# Designing a minibinder against a bacterial methyltransferase

The target is a bacterial class I SAM-dependent methyltransferase.

Target sequence: MKTLRLGRTFDMVLIHDAIMYMTSQDDLRQAIETAFAHCKPGGAALFMPDVIRETFVSLTAHGGHDSTGGDGRAIRYIEWTFDPKPGDTTYTVDFAYLLREKNGPVRVVHDTHVFGIFLRETWLRLLREAGFEPRAVADPWGREVFVCKKDHQRRAQL

Starting binder: RRRRQEFLIDLDAGDLYLTLVFDEDAGVLEVEATADNRPVEVEVVLDPDGHVLAVLIDVTEAR

Backbone model:
């Protein structure tokens, strides 16, 4: 996200999963600035991190599903969300998967993701510094969405 | 699990009505948008691995 250059601007820029991979404040700032550059004056941007520091909860979840094609493939998983260093800008999600292949044994796969996490005030400060007019909006599921306006800029035609 | 959220955003280009559907089982975000009650095109940018980088809307796009 930090290096995206489309050569166009848009009325709306929405960033969801890609923003979670920004694991430092400098990375987050660069991603926000990239979004700002692609936003038209009088347009908006939405930033939708899964968690912020204020909403983070360690948890274990599980899930899975069967193939819709009836071919005997299936997946079951455990998702373990935790924060090994609460004072930094990251948290960890460990996945463990049981993969049932057609006519084969179950395979076990592990995957670890490190995601970025920041205070609400860090988000709002970086958004303002990039030139947005941000506000935090809570969803019914306990996440926060940052709704950002890009002000109408006066054209430099003096 | 499917979670739905709606936004009304007042843009210079018109009032944008966004409907977002998060399908956690498929790992998919579905985005639909209208501007002033008309459907608008939603563009998706992917990274080389096929993950969504951004969802983009240009209401003033020709045609």
């Amino acid at each position: 996200m930090k290096t995206l250059r489309l050569g166009r601007t848009f009325d709306m820029v929405l960033i969801h999963d890609a923003i979670m991979y920004m694991t430092s404040q400098d990375d987050l700032r660069q991603a926000i600035e990239t979004a700002f550059a692609h936003c038209k004056p009088g347009g908006a941007a939405l930033f939708m991190p899964d968690v912020i520091r204020e909403t983070f909860v360690s948890l274990t979840a599980h899930g899975g599903h069967d193939s819709t094609g009836g071919d005997g493939r299936a997946i079951r998983y455990i998702e373990w969300t935790f924060d090994p260093k609460p004072g930094d800008t990251t948290y960890t999600v460990d996945f463990a998967y049981l993969l049932r292949e057609k006519n084969g044994p179950v395979r076990v796969v592990h995957d670890t993701h490190v995601f970025g996490i920041f205070l609400r005030e860090t988000w709002l400060r970086l958004l303002r510094e990039a030139g947005f007019e941000p506000r935090a909006v809570a969803d019914p599921w306990g996440r926060e969405v940052f709704v950002c306006k890009k002000d109408h800029q006066r054209r430099a035609q003096l | 699990r499917r979670r739905r959220q709606e936004f009304l955003i007042d843009l210079d280009a018109g009032d944008l009505y966004l409907t977002l559907v998060f399908d956690e089982d498929a790992g998919v975000l579905e985005v639909e948008a209208t501007a002033d009650n008309r459907p608008v095109e939603v563009e998706v940018v992917l990274d080389p691995d096929g993950h969504v980088l951004a969802v983009l809307i240009d209401v003033t796009e020709a045609r």

Every structure and every effect on binding described here comes from a computer model's assessment of the interface, not from an experiment.

## The binder's first two strands

The binder mutant Ile9Lys + Leu11Arg + Leu20Phe + Phe22Tyr is far less likely to bind than the starting design, by the model. In that parent, Ile9 touches target Met12, Leu11 lies against target Asp11, Gly43 and Ala44, and Leu20 and Phe22 share target Met48. Putting charges on this largely nonpolar face may be costly, but the mutant has no reliable pose to examine.

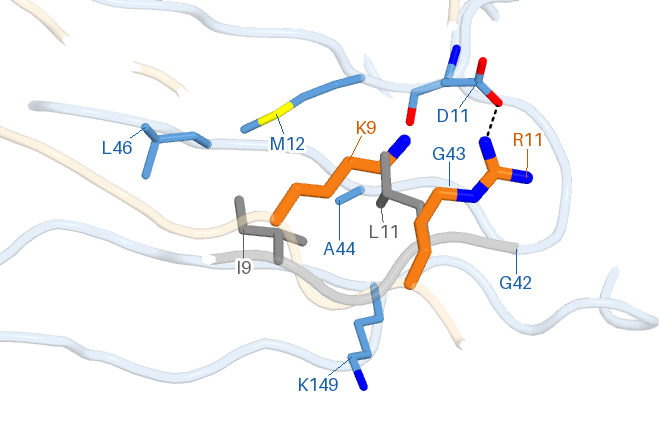
Leu11Arg and Ile9Lys near target Asp11, Met12, Gly43 and Ala44, with old side chains gray, new ones orange and target residues blue. Throughout, dashed lines are the polar contacts of just the one model drawn; only those that persist from model to model count as bonds in the text.

Arg4Ile + Leu20Trp is predicted to bind more weakly. Position 4 only grazes target Trp141 either way. Trp20 keeps the leucine's contacts with target Leu14 and Met48 and adds His16, but binder Phe22 loses target Met48, so the larger ring may crowd its neighbor.

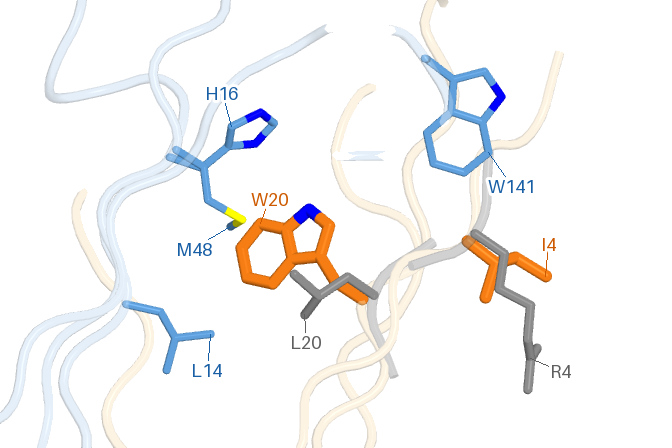
Leu20Trp and Arg4Ile with target Leu14, His16, Met48 and Trp141.

Leu11Ile + Glu43Tyr + Leu53Tyr + Leu56Ile is predicted to destabilize the complex greatly. Ile11 keeps target Gly43 but loses Asp11 and Ala44, perhaps because a side chain branched near the backbone fits poorly there. Tyr43 gives up a salt bridge to target Arg8, while Tyr53 reaches target Met1 and Leu4, and Ile56 keeps the leucine's partners.

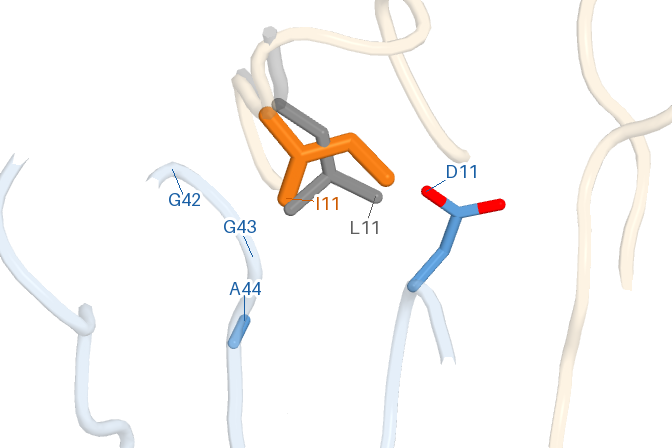
Leu11Ile beside target Asp11, Gly42, Gly43 and Ala44.

With Asp12Asn + Asp25Asn + Leu29Val + Val52Ser, predicted binding is weaker. Asn12 retains the backbone hydrogen bond to target Gly42 but loses target His152, and the shorter Val29 no longer reaches target His16. Positions 25 and 52 have little contact to lose.

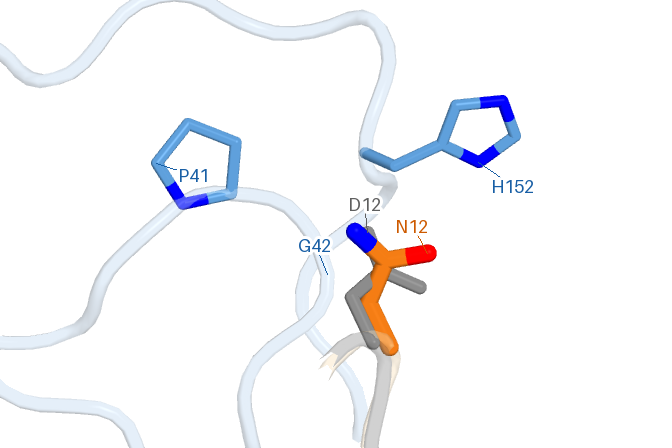
Asp12Asn with target Pro41, Gly42 and His152.

Gln5Tyr + Ile9Leu is predicted to bind more tightly and becomes the parent. Gln5 rests only against target Asp139, whereas Tyr5 hydrogen-bonds to it and also packs against target Met48 and Trp141. A ring with a polar tip suits such a mixed surface. Leu9 merely brushes the target, so tyrosine is the likelier contributor, although neither mutation is tested alone.

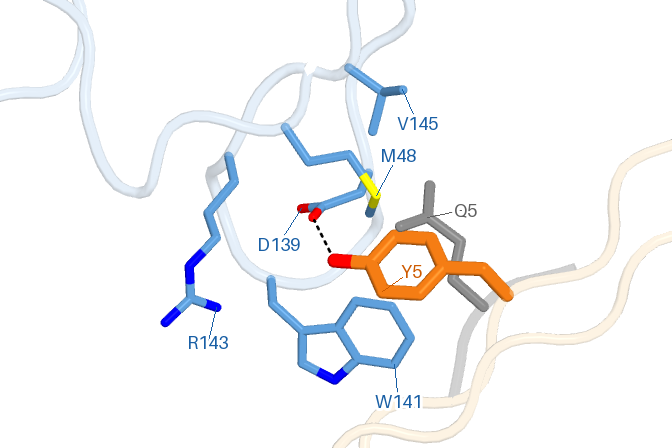
Gln5Tyr among target Met48, Asp139, Trp141, Arg143 and Val145.

## The edge strand and the hydrophobic patches

Phe7Leu + Leu56Ala makes binding less likely in the model, so the parent stays. Phe7 covers target Leu46 and Val145, but Leu7 hardly reaches Leu46. On the binder's edge strand, which pairs with a target strand, Ala56 keeps target Phe10 and loses Val13. Both mutations remove nonpolar bulk, which probably leaves less surface buried.

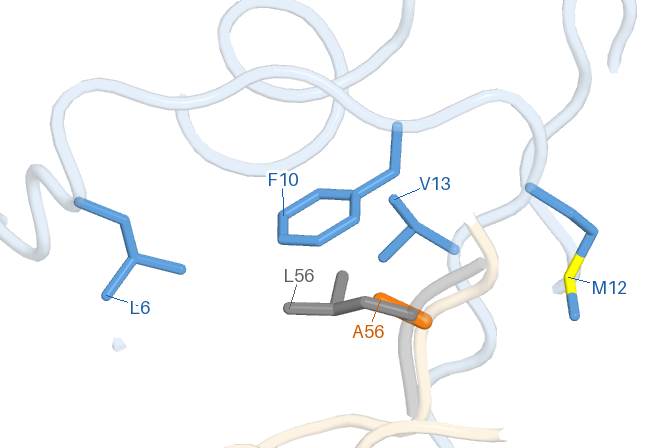
Leu56Ala facing target Leu6, Phe10, Met12 and Val13.

Phe22Ile + Leu56Phe + Ile57Val + Val59Ile is predicted to stabilize the complex, and all four mutations pass into the new parent. Phe56 extends beyond target Phe10 and Val13 to Leu4, Leu6 and His38, filling a largely hydrophobic patch. Val57 and Ile59 preserve the backbone hydrogen bonds to the target strand, while Ile22 keeps target His16 and releases Met48. The broader packing at 56 is a plausible cause, though it is not isolated.

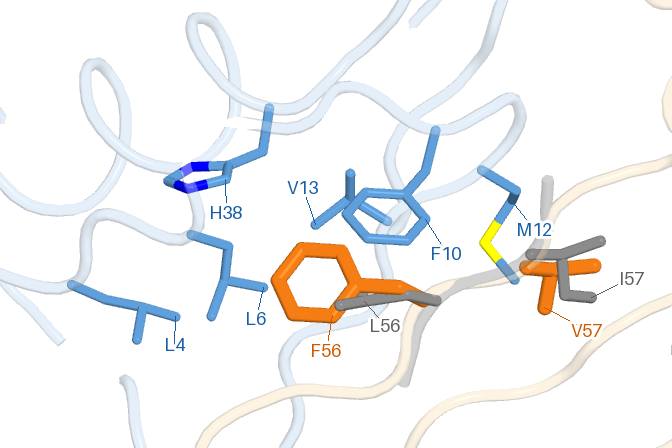
Leu56Phe and Ile57Val with target Leu4, Leu6, Phe10, Met12, Val13 and His38.

Tyr5His + Phe7Tyr + Asp12Arg + Leu53Tyr is predicted to bind much more weakly. The binder shifts on the target: His5 leaves the tyrosine's site for target Glu79, and Arg12 loses target Gly42 and His152. Tyr7 abandons target Leu46 and Val145 and hydrogen-bonds to Asp50 and Arg143, while Tyr53 gains hydrogen bonds to the target backbone. These new polar contacts apparently cannot replace the original fit.

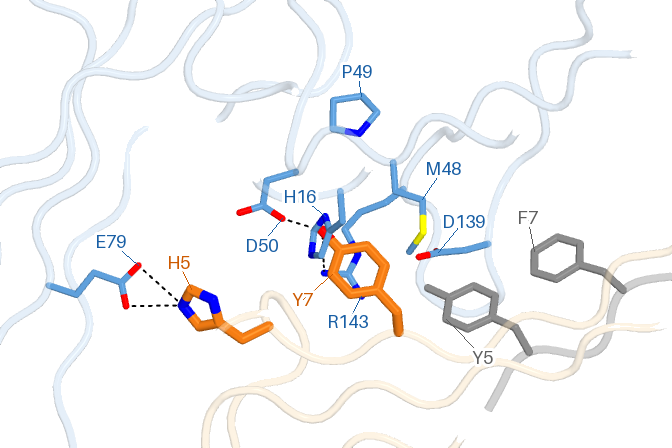
Phe7Tyr and Tyr5His, with the old binder laid onto the new pose, near target His16, Met48, Asp50, Glu79, Asp139 and Arg143.

## The rim and the second strand

Val28Thr + His51Arg leaves predicted binding about the same, and the parent is retained. Neither original residue holds a steady target contact. Arg51 gains packing and a hydrogen bond with target Tyr21, but an exposed bond competes with water and may be worth little.

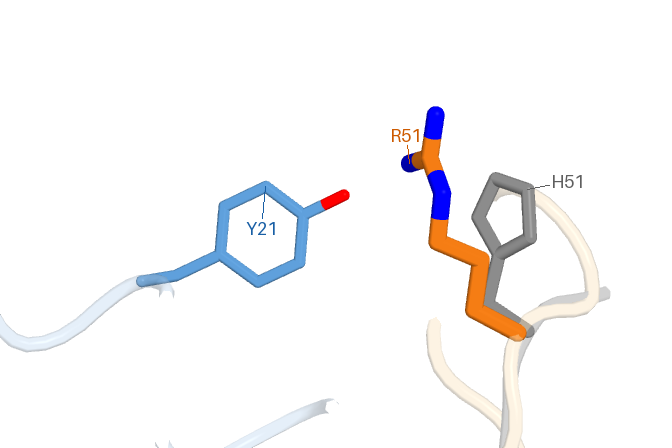
His51Arg beside target Tyr21.

The model rates Leu16Ile + Ile22Ala as less likely to bind. Leu16 sits against target Met12 and Ile22 against target His16, and both replacements barely reach those partners. The second strand seems to need enough side-chain length to span the gap.

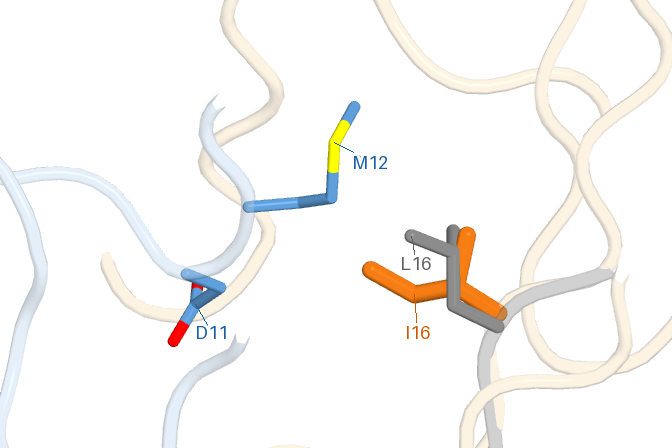
Leu16Ile near target Asp11 and Met12.

Leu9Phe + Glu43Lys has no clear effect on predicted stability and is not kept. Position 9 trades target Leu46 for Ala44. Lys43 loses the salt bridge to target Arg8 and lies against target Leu6 and Phe10 instead, which suggests that the bridge is replaceable.

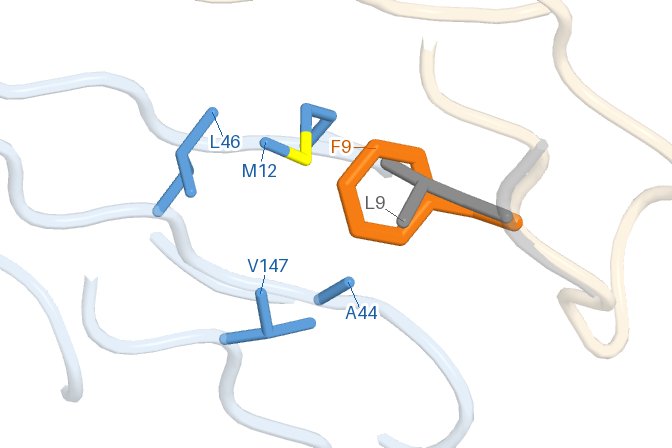
Leu9Phe with target Met12, Ala44, Leu46 and Val147.

Asp12Ala + Glu43Leu + Leu46Arg + Arg63Asn is about as likely to bind as the parent, by the model, and is also set aside. Ala12 loses target His152 but keeps the hydrogen bond to target Gly42, which needs only the backbone. Leu43 exchanges target Arg8 for Phe10, and binder positions 46 and 63 make no steady contact. The lost His152 bond therefore seems insufficient to explain the earlier result with Asn12.

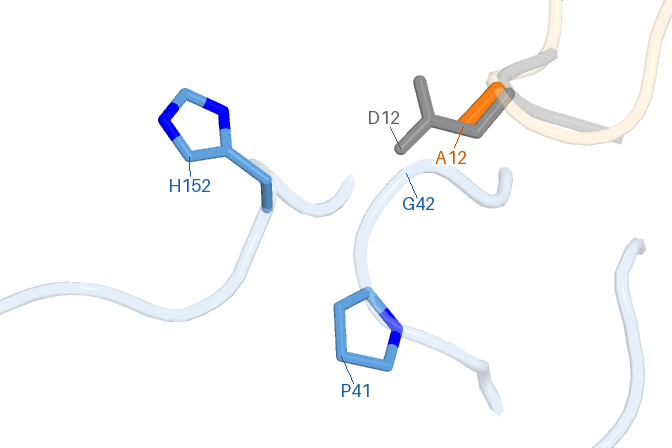
Asp12Ala with target Pro41, Gly42 and His152.

## The aromatic sites and their neighbors

Tyr5Leu + Asp25Phe + Phe56Tyr + Val57Ile is predicted to destabilize the complex. Leu5 still touches target Asp139 and Trp141, but loses Met48 and cannot supply the hydrogen bond. Tyr56 loses target Leu4, perhaps because its hydroxyl suits that nonpolar patch poorly. Ile57 keeps the strand pairing, and Phe25 adds a contact with target Tyr77 that evidently does not compensate.

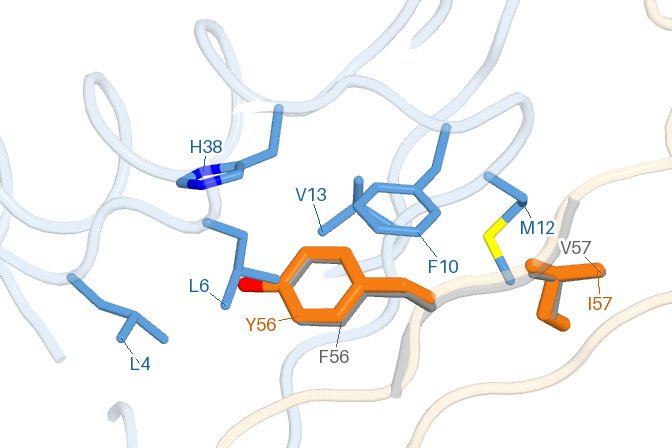
Phe56Tyr and Val57Ile with target Leu4, Leu6, Phe10, Met12, Val13 and His38.

For Phe7His + Glu24Gln + Ala54Met + Ile59Val, the prediction is much weaker binding. The smaller, more polar His7 keeps target Leu46 but loses Val145, and neutral Gln24 gives up a salt bridge to target Arg143. Met54 moves from target Met1 to Ile15 and Thr34, while Val59 holds its backbone bond. The losses at 7 and 24 could both matter.

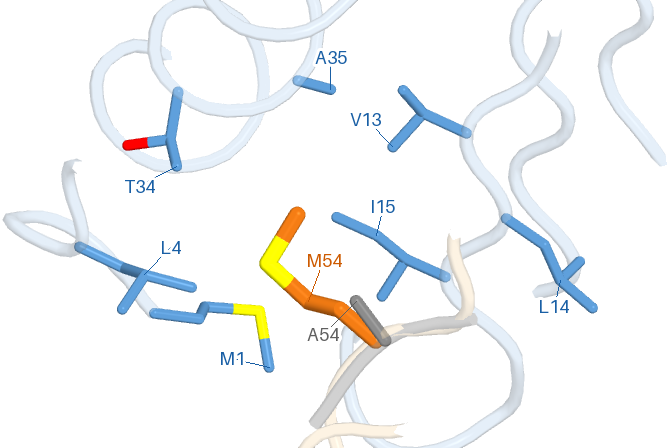
Ala54Met near target Met1, Leu4, Ile15 and Thr34.

Phe7Met + Leu11Phe + Asp12Asn + Glu41Asp is far less likely to bind, according to the model. Met7 also loses target Val145. Phe11 trades target Gly43 for Met12, and the adjacent Asn12 bonds to target His152 but loses the backbone link to Gly42. A bulky ring at 11 may lift this segment away. Position 41 has almost no contact in either form.

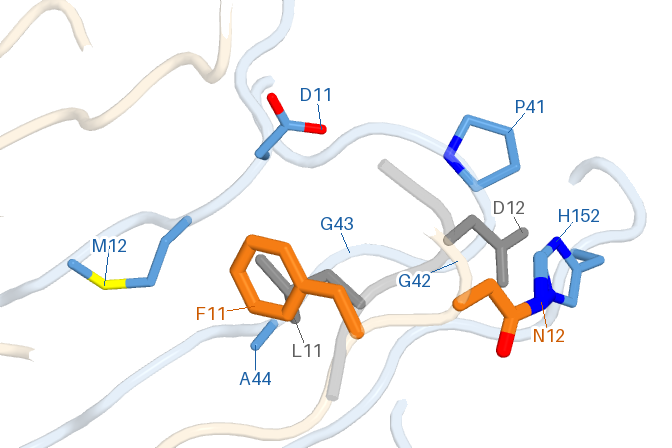
Leu11Phe and Asp12Asn with target Asp11, Met12, Gly42, Gly43, Ala44 and His152.

Predicted affinity is essentially unchanged by Asp12Glu + Tyr17His + Leu18Val + Glu43Leu, so the parent stands. Glu12 keeps the backbone bond to target Gly42 and touches His152 without hydrogen-bonding to it. Val18 loosens its contact with target Met12, position 17 has no steady partner, and Leu43 again swaps target Arg8 for Phe10.

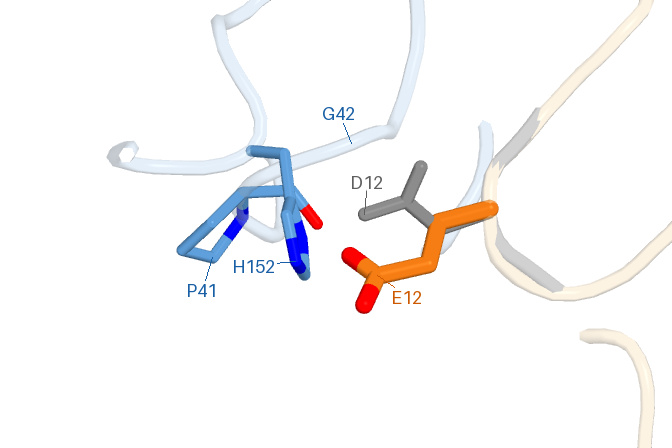
Asp12Glu with target Pro41, Gly42 and His152.

Asp25Met + Glu41Trp + Ala54Leu + Ile59Arg is predicted to bind more weakly. Met25 and Trp41 find no stable contact, and Arg59 keeps its backbone bond while packing against target Asp11. Leu54 adds target Ile15 to Met1, but binder Phe56 loses target Leu4, and binder Asp58 loses a hydrogen bond to the backbone of target Asp11. Extra bulk at 54 may disturb the edge strand's seating.

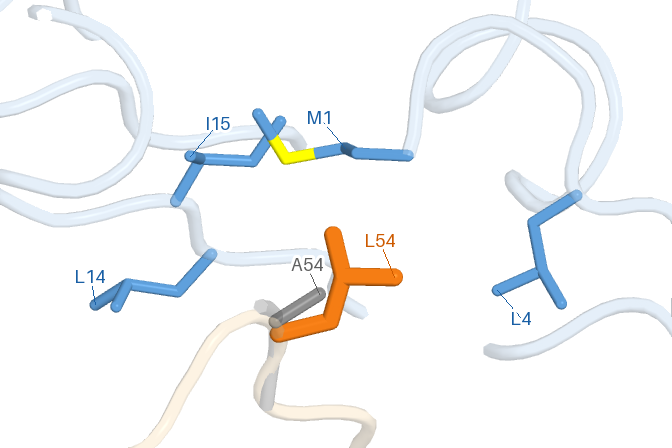
Ala54Leu near target Met1, Leu4, Leu14 and Ile15.

## What the target wants

The best design by prediction carries Gln5Tyr + Ile9Leu + Phe22Ile + Leu56Phe + Ile57Val + Val59Ile, and its modelled interface is confident.

Final binder: RRRRYEFLLDLDAGDLYLTLVIDEDAGVLEVEATADNRPVEVEVVLDPDGHVLAVFVDITEAR

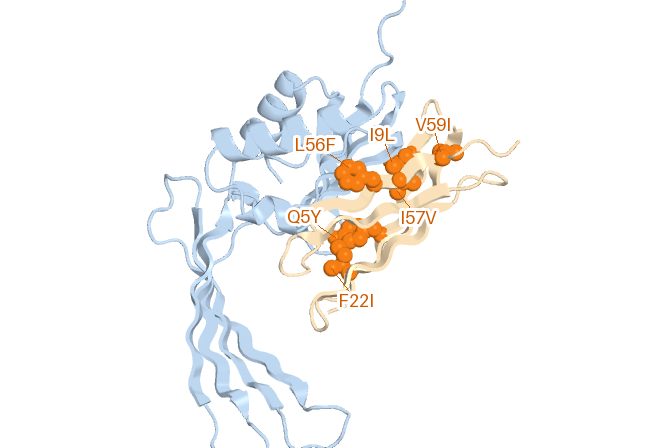
The whole final complex, with the target pale blue, the binder pale orange and side chains that differ from the start as orange spheres.

The predictions favor an edge strand whose backbone, at binder positions 55, 57 and 59, pairs with target Asp11, Met12 and Leu14. They also favor three aromatic anchors on the binder: Phe56 in the patch around target Phe10, Phe7 over target Leu46 and Val145, and Tyr5 against target Met48, Asp139 and Trp141. Binder leucines at 11, 16 and 20 and isoleucine at 22 complete the packing.

Binder position 12 appears to need its backbone bond to target Gly42 more than a particular side chain. Position 9 accepts several hydrophobic residues, and position 43 can exchange its salt bridge for packing.

Because every mutant combines changes, the warnings are inferences. The predictions disfavor replacing Phe7 or Leu11, shrinking the anchors or adding a hydroxyl to the phenylalanines, enlarging positions 20, 53 or 54, and placing Asn or Arg at 12. New contacts at the rim do not appear to make up for lost packing at the center.